# Mutating a minibinder against an HTH asnC-type domain-containing protein

The target is an HTH asnC-type domain-containing protein: MEGAVVQLDDIDWALLDELQRDGRAGFRELGRRVGLSAPAVTARVRRLEAAGIITGYRAVLEPGALGLPVLAFVRVSGAGGMEADAEFMGVAGSIPEIREVHRVTGAETYVMRVQVKTVQDLERVLRPLWRYGDTVTGVVMSMPIADRPITREMVG

The starting minibinder is: MEVNLGQLLAVLAYSIEQFGEAAEETGDEKYIKGREEAKEFYEYFKKIAEKGKTVELTEEDERRLKKLAKKVEKIHHKKEPHNKIWLFPGSEDF

Co-folded model of the target and the binder:
Amino acid sequence: MEGAVVQLDDIDWALLDELQRDGRAGFRELGRRVGLSAPAVTARVRRLEAAGIITGYRAVLEPGALGLPVLAFVRVSGAGGMEADAEFMGVAGSIPEIREVHRVTGAETYVMRVQVKTVQDLERVLRPLWRYGDTVTGVVMSMPIADRPITREMVG
Amino acid sequence: MEVNLGQLLAVLAYSIEQFGEAAEETGDEKYIKGREEAKEFYEYFKKIAEKGKTVELTEEDERRLKKLAKKVEKIHHKKEPHNKIWLFPGSEDF
């Protein structure tokens, strides 16, 4: 049972917009941008965090700059029952190159986000999982739309 | 089509290796020619990568790269028929 529902006003959305663009913006600077004192910004941001609307702040890294230029999405089919699913998740969870595993609709299908140094590394990463099903790998060549912010317009 | 140069170079490096192995195993000239074309693209895009992270491919280069990728995909899929890899957009859907 959730607690109080947060009602988002124009200032809340302005703060969310600014923070999605610059998570390191200081609260005094945010206050200047939205017309509030630093303590007033602090109170609003803390409320948005407590409500679970803001779930965290993280550095965003460029994997290519770290020698990890290859991004791939991998579909895995044919996992076969709950025991195989649990074993699959245990193995996949032990492989750091597998950055996301999504259990998608269509039963027994996973979609994984994999980041590696070379295309050859994809085989090494996926081989432990091949006993759980066939894989179909798409190597990402570009991302014409990536990580756009969530806007008030989307909520209606 | 705009492509990430780091990703494209990685695909081309893989292609060079796959064609090289296939050429050694079979002696078939098509793999020697495929390796040479992959090397040509690799050297070309390596120079462009010094100036930026992405490039807009011409329609001709897109068509040639897609054709090259399909050849590499066939080499891999013959070895791994149950674990397919698609190296370039439009060769097969993900």
């Amino acid at each position: 049972m959730e607690g109080a529902v947060v009602q988002l006003d124009d200032i809340d959305w302005a703060l969310l917009d600014e923070l999605q663009r610059d998570g390191r913006a200081g609260f005094r600077e945010l206050g200047r941008r939205v017309g509030l004192s630093a303590p007033a910004v602090t109170a609003r941001v803390r409320r948005l965090e407590a409500a679970g609307i803001i779930t965290g702040y993280r550095a965003v890294l460029e994997p290519g700059a770290l020698g990890l230029p290859v991004l791939a999405f991998v579909r895995v089919s044919g996992a076969g029952g709950m025991e195989a699913d649990a074993e699959f998740m245990g193995v996949a969870g032990s492989i750091p190159e597998i950055r996301e595993v999504h259990r998608v609709t269509g039963a027994e299908t996973y979609v994984m986000r994999v980041q590696v140094k070379t295309v050859q590394d994809l085989e090494r990463v996926l081989r432990p999982l091949w006993r759980y099903g066939d894989t179909v790998t798409g190597v990402v060549m570009s991302m014409p739309i990536a990580d756009r912010p969530i806007t008030r317009e989307m909520v209606g | 089509m705009e492509v990430n140069l780091g990703q494209l170079l990685a695909v081309l490096a893989y292609s060079i290796e796959q064609f090289g192995e296939a050429a050694e195993e079979t002696g078939d000239e098509k793999y020697i020619k495929g390796r040479e074309e992959a090397k040509e693209f690799y050297e070309y895009f390596k120079k462009i990568a010094e100036k930026g992270k992405t490039v807009e491919l011409t329609e001709e280069d897109e068509r040639r790269l897609k054709k090259l990728a399909k050849k590499v995909e066939k080499i891999h899929h013959k070895k791994e028929p149950h674990n397919k890899i698609w190296l370039f957009p439009g060769s097969e859907d993900f």

All structures and outcomes here are computed predictions, untested by experiment.

## Asn83 to Ser and Trp86 to Tyr

What happens when the binder's third strand takes Asn83 to Ser and Trp86 to Tyr? The modelled interface improves, and this mutant becomes the current lead. Ser83 still touches target Trp130 but gives up asparagine's hydrogen bonds to Trp130 and Thr135. Tyr86 preserves the backbone pairing with target Thr137 and Val139 and adds contact with Val136. Elsewhere, binder Tyr14 and His76 gain hydrogen bonds to target Glu123, and binder Glu80 no longer sits close to that like charge. Neither mutation can be credited alone.

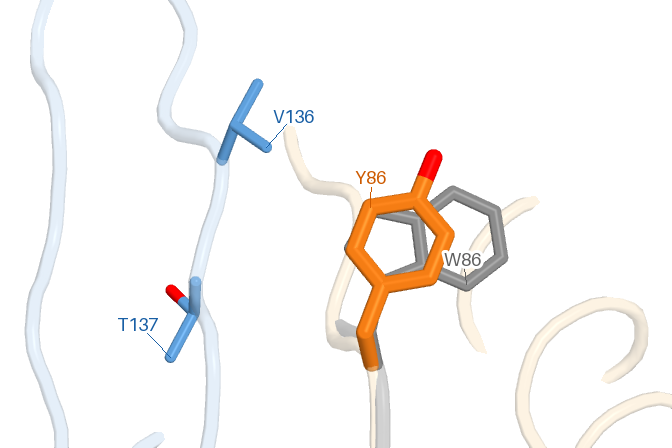
Trp86 to Tyr beside target Val136 and Thr137, with the old side chain gray, the new orange and target residues blue. The close-ups each come from a single predicted structure, whose polar contacts are dashed; the text goes by what most predictions agree on, which may be fewer bonds.

## Phe94 to Asn

What does Phe94 to Asn do at the binder's tail? The prediction hardly moves, and the current lead stays. Phenylalanine lies against target Phe73, Thr137 and Gly138, whereas asparagine finds no lasting partner, so that packing appears dispensable.

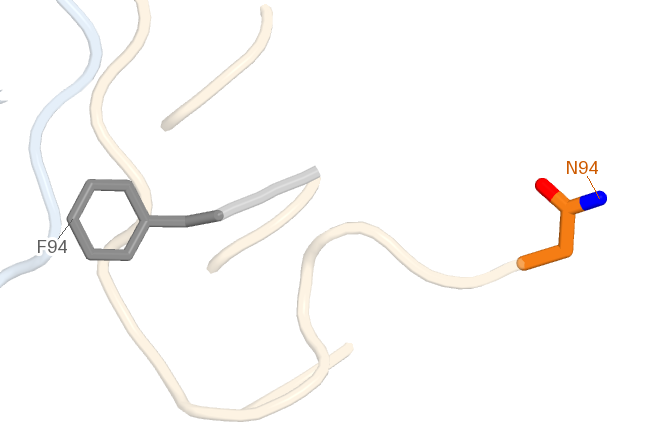
Phe94 to Asn, with the old binder overlaid on the new pose and no target residue near enough to draw.

## Ala69 to Phe and Glu80 to Phe

How do Ala69 to Phe, in the binder's third helix, and Glu80 to Phe, in the following loop, fare together? They come out level and are dropped. Position 69 makes no stable target contact either way. Phe80 keeps contact with target Trp130 and adds Glu123, without evident benefit.

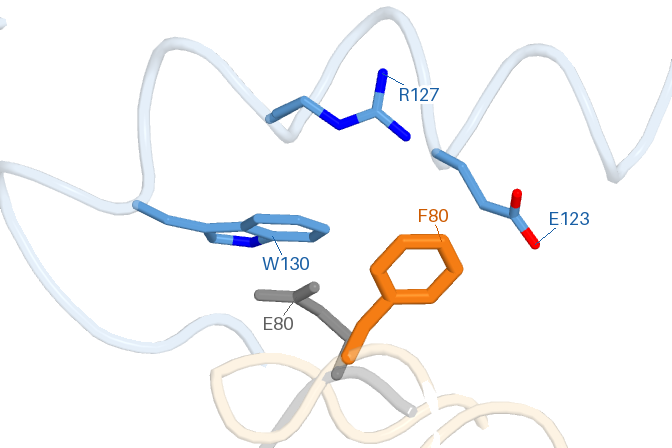
Glu80 to Phe near target Glu123, Arg127 and Trp130.

## Glu80 to Asn and Phe94 to Gly

What about the binder loop mutations Glu80 to Asn and Phe94 to Gly? The predicted result is much the same, so neither is kept. Asn80 rests against target Trp130 as glutamate does, while glycine sheds the tail's contacts.

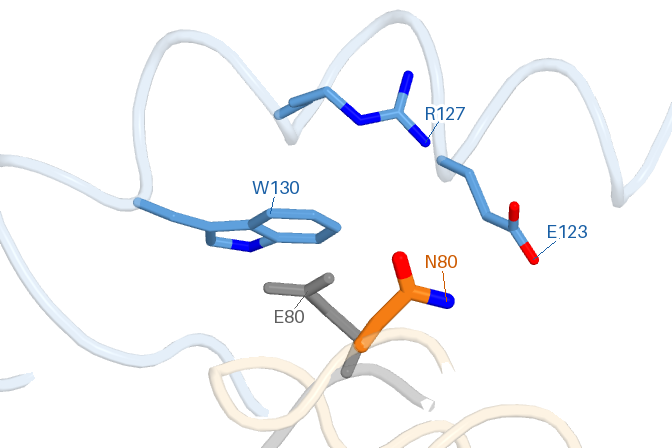
Glu80 to Asn alongside target Glu123, Arg127 and Trp130.

## Leu8 to Lys

How does the binder's first helix respond to Leu8 to Lys? The modelled interface deteriorates, and leucine stays. Leucine packs against target Met141, which lysine only grazes. Binder Val3 also loses Met141, and the backbone hydrogen bonds from binder Glu2 and Asn4 to target Ser142 and Met141 disappear. A charge beside this hydrophobic patch may unsettle the binder's first strand.

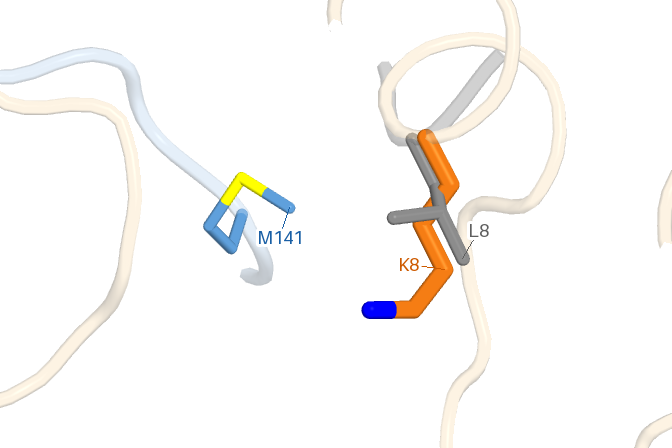
Leu8 to Lys beside target Met141.

## Ser83 to Trp

What follows from Ser83 to Trp in the binder's third strand? It brings a predicted loss and is discarded. Serine touches only target Trp130; tryptophan also reaches Leu122, Glu123, Leu126 and Thr135 and hydrogen-bonds to Thr137. However, binder Tyr14 and His76 lose their hydrogen bonds to target Glu123, which again lies near binder Glu80. The Asn83 design lacks those bonds too, suggesting that a small residue here lets them form.

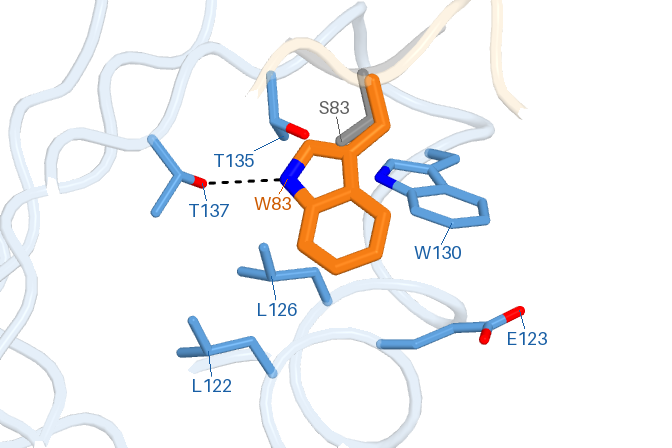
Ser83 to Trp among target Leu122, Glu123, Leu126, Trp130, Thr135 and Thr137.

## Tyr14 to His

Where does Tyr14 to His, in the first helix, leave the binder? It comes out behind in the prediction, so tyrosine remains. Tyrosine spans target Val119, Gln120 and Glu123 and hydrogen-bonds to the last. Histidine retains only Val119, probably because it is too short to reach the carboxylate.

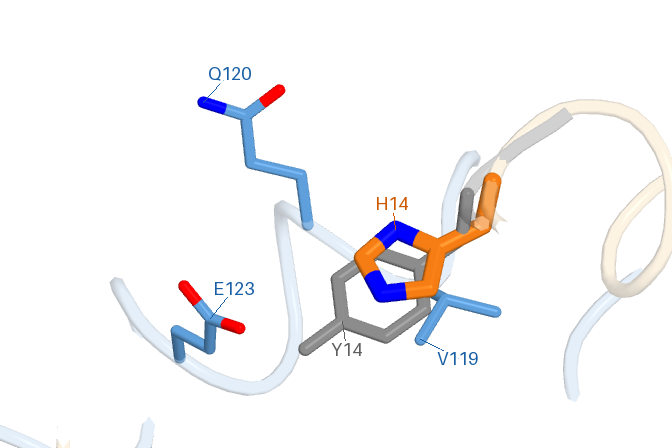
Tyr14 to His by target Val119, Gln120 and Glu123.

## Val3 to Ala

What is the effect of Val3 to Ala in the binder's first strand? Little changes in the prediction, and the current lead stands. Alanine still meets target Met141, and binder Met1 joins in, perhaps making up for the smaller side chain.

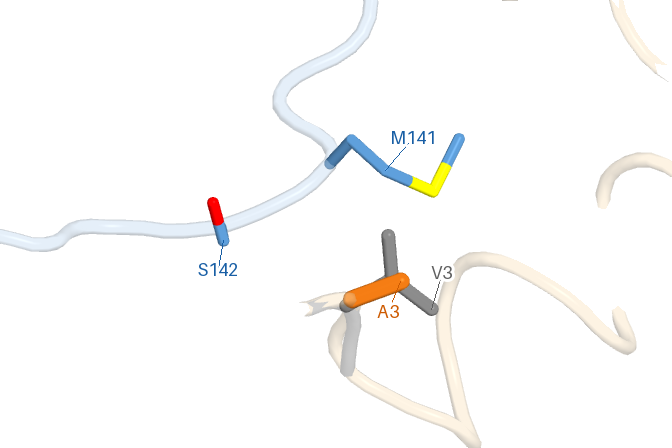
Val3 to Ala next to target Met141 and Ser142.

## Gln7 to Met

How does Gln7 to Met perform in the binder's first helix? The mutant roughly ties and is set aside. Methionine keeps glutamine's packing with target Val70, Val139, Val140 and Met141 but loses its hydrogen bonds to the Leu71 and Val140 backbone. Those bonds seem to offer little net benefit.

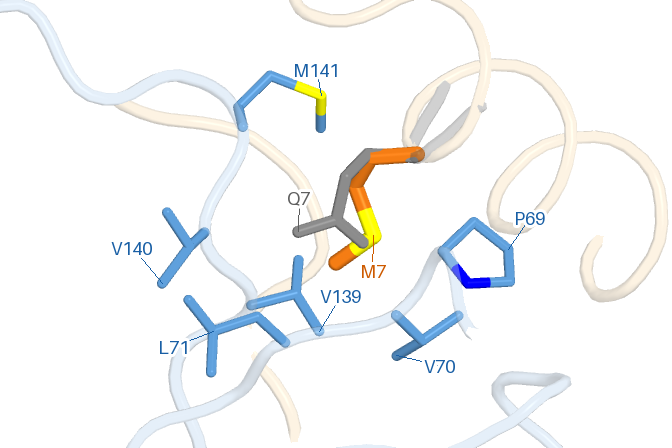
Gln7 to Met among target Val70, Leu71, Val139, Val140 and Met141.

## Gln7 to Lys and Lys84 to Leu

What if the binder combines Gln7 to Lys with Lys84 to Leu in its third strand? The prediction holds steady, and neither is adopted. Lys7 hydrogen-bonds to the backbone of target Pro69 and retains only Met141 from glutamine's partners. Leu84 preserves the backbone pairing with target Thr135 and Thr137 and adds contact with Val136. The effects could be small or could cancel.

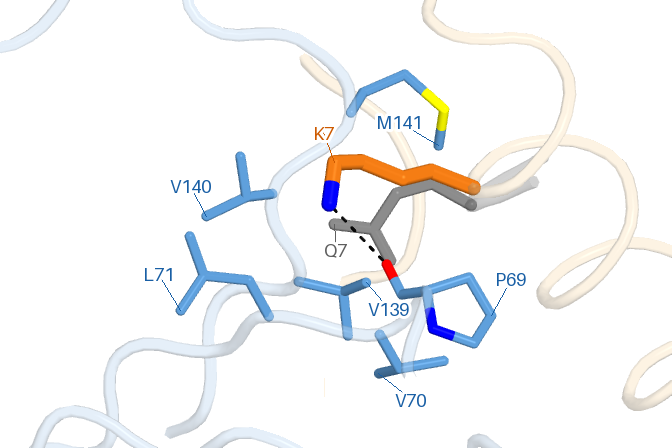
Gln7 to Lys near target Pro69, Val70, Val140 and Met141.

## Gln7 to Ala

What does Gln7 to Ala do to the binder? It yields a predicted gain and becomes the current lead, which also carries Ser83 and Tyr86. Alanine gives up glutamine's hydrogen bonds and merely brushes target Pro69, Val140 and Met141. The contacts do not explain the gain; alanine's preference for helices, or less crowding, might.

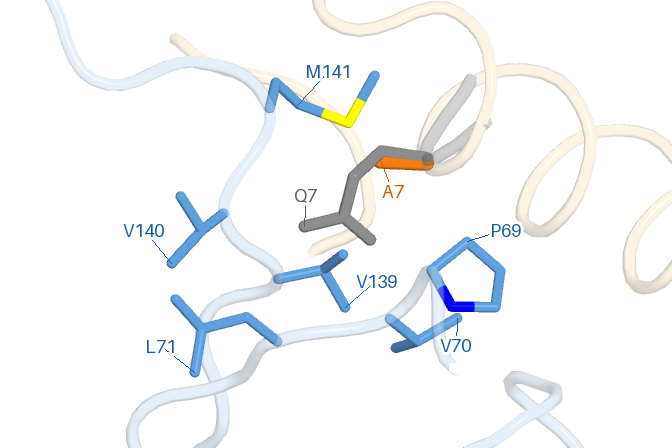
Gln7 to Ala facing target Pro69, Val70, Val140 and Met141.

## Leu8 to Lys beside Ala7

How does Leu8 to Lys fare with alanine as its neighbor in the binder? It falls behind in the prediction again and is dropped. This time lysine packs against target Met141 as leucine does, yet binder Val3 loses Met141 and binder Glu2 loses its backbone bond to target Ser142. Disturbance of the first strand is the likely common cause.

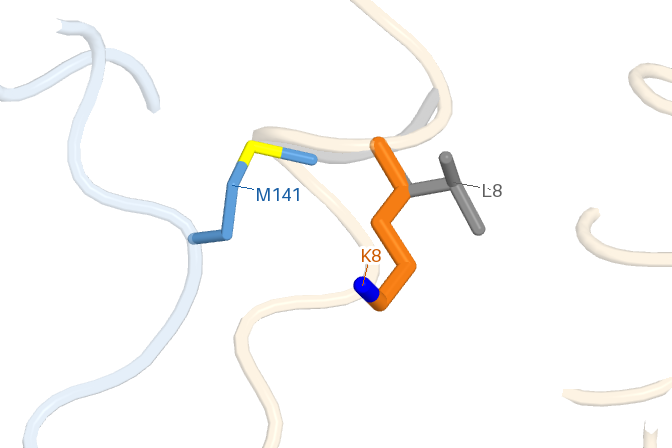
Leu8 to Lys in the Ala7 binder, beside target Met141.

## Glu80 to Asn

What does the binder loop mutation Glu80 to Asn do alone? The modelled interface is about as good, and glutamate stays. In the current lead, Glu80 forms a salt bridge with target Arg127. Asparagine loses this but still touches target Trp130, so the charge pair appears optional.

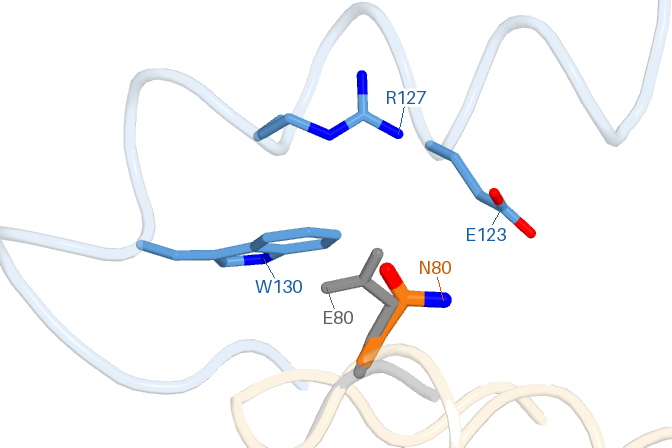
Glu80 to Asn in the Ala7 binder, near target Glu123, Arg127 and Trp130.

## Ala7 to Gln and Tyr86 to Phe

What comes of pairing Ala7 to Gln with Tyr86 to Phe in the binder? The result is a predicted loss, leaving the current lead in place. Gln7 regains packing with target Val140 and Met141 and a hydrogen bond to the Val140 backbone. Phe86 keeps tyrosine's backbone pairing and contact with target Val136. The earlier comparison at position 7 makes glutamine the likelier cause, though the missing hydroxyl is not tested separately.

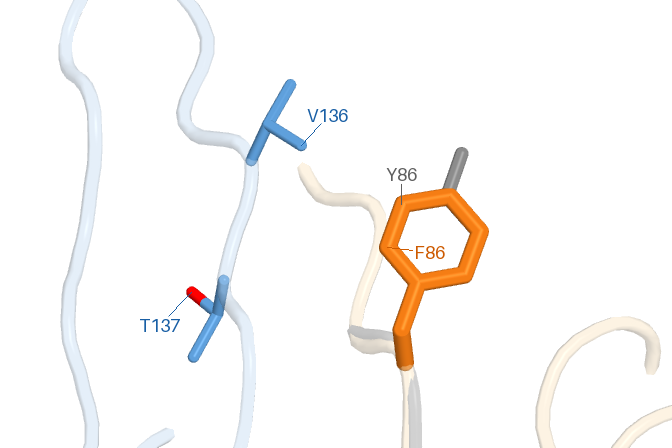
Tyr86 to Phe beside target Val136 and Thr137.

## Ala10 to Leu and Glu17 to Asn

How does the binder's first helix take Ala10 to Leu with Glu17 to Asn? The modelled interface deteriorates, and both are discarded. Ala10 only skims target Val70 and Val119, whereas leucine presses against Pro69 and Val70. Asn17 loses glutamate's faint contact with target Gln120. Target Met141 gains binder Ala7 but loses binder Val3. Added bulk may shift the helix, although either mutation could be responsible.

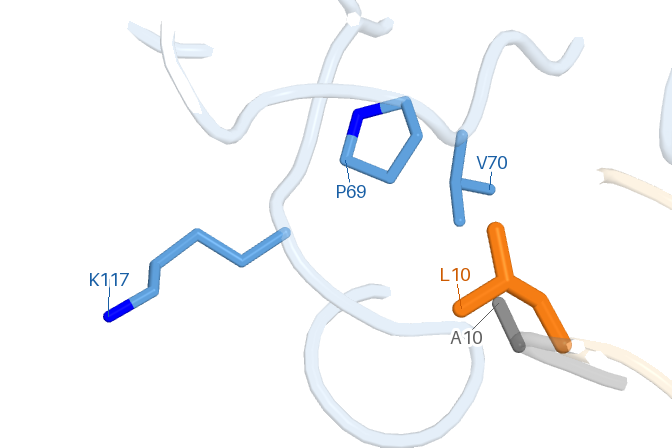
Ala10 to Leu near target Pro69, Val70 and Lys117.

## Gln7 to Ala, Asn83 to Ser and Trp86 to Tyr together

The best design carries these three mutations and comes out far ahead of the start in the prediction, with a confidently modelled interface: MEVNLGALLAVLAYSIEQFGEAAEETGDEKYIKGREEAKEFYEYFKKIAEKGKTVELTEEDERRLKKLAKKVEKIHHKKEPHSKIYLFPGSEDF

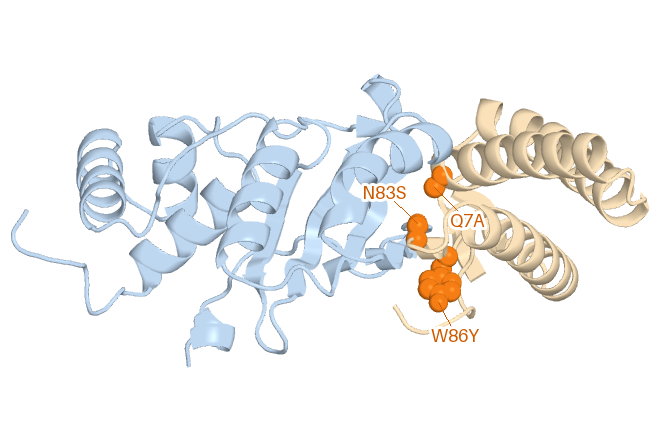
The final complex, with the target pale blue, the binder pale orange and the side chains of Ala7, Ser83 and Tyr86 as orange spheres.

The predictions favor a binder that pairs backbone to backbone with the target: binder His82, Lys84 and Tyr86 along target Thr135, Thr137 and Val139, and binder Glu2 and Asn4 at target Ser142 and Met141. They favor hydrophobic cover for Met141 from binder Leu8, supported by Val3 and Pro89, and hydrogen-bond donors that reach target Glu123, as binder Tyr14 and His76 do.

Small side chains appear to suit binder positions 7 and 83, alongside tyrosine at 86, while positions 80 and 94 tolerate varied replacements. The changes to avoid in the binder are lysine at 8, histidine at 14, tryptophan at 83, and Leu10 combined with Asn17.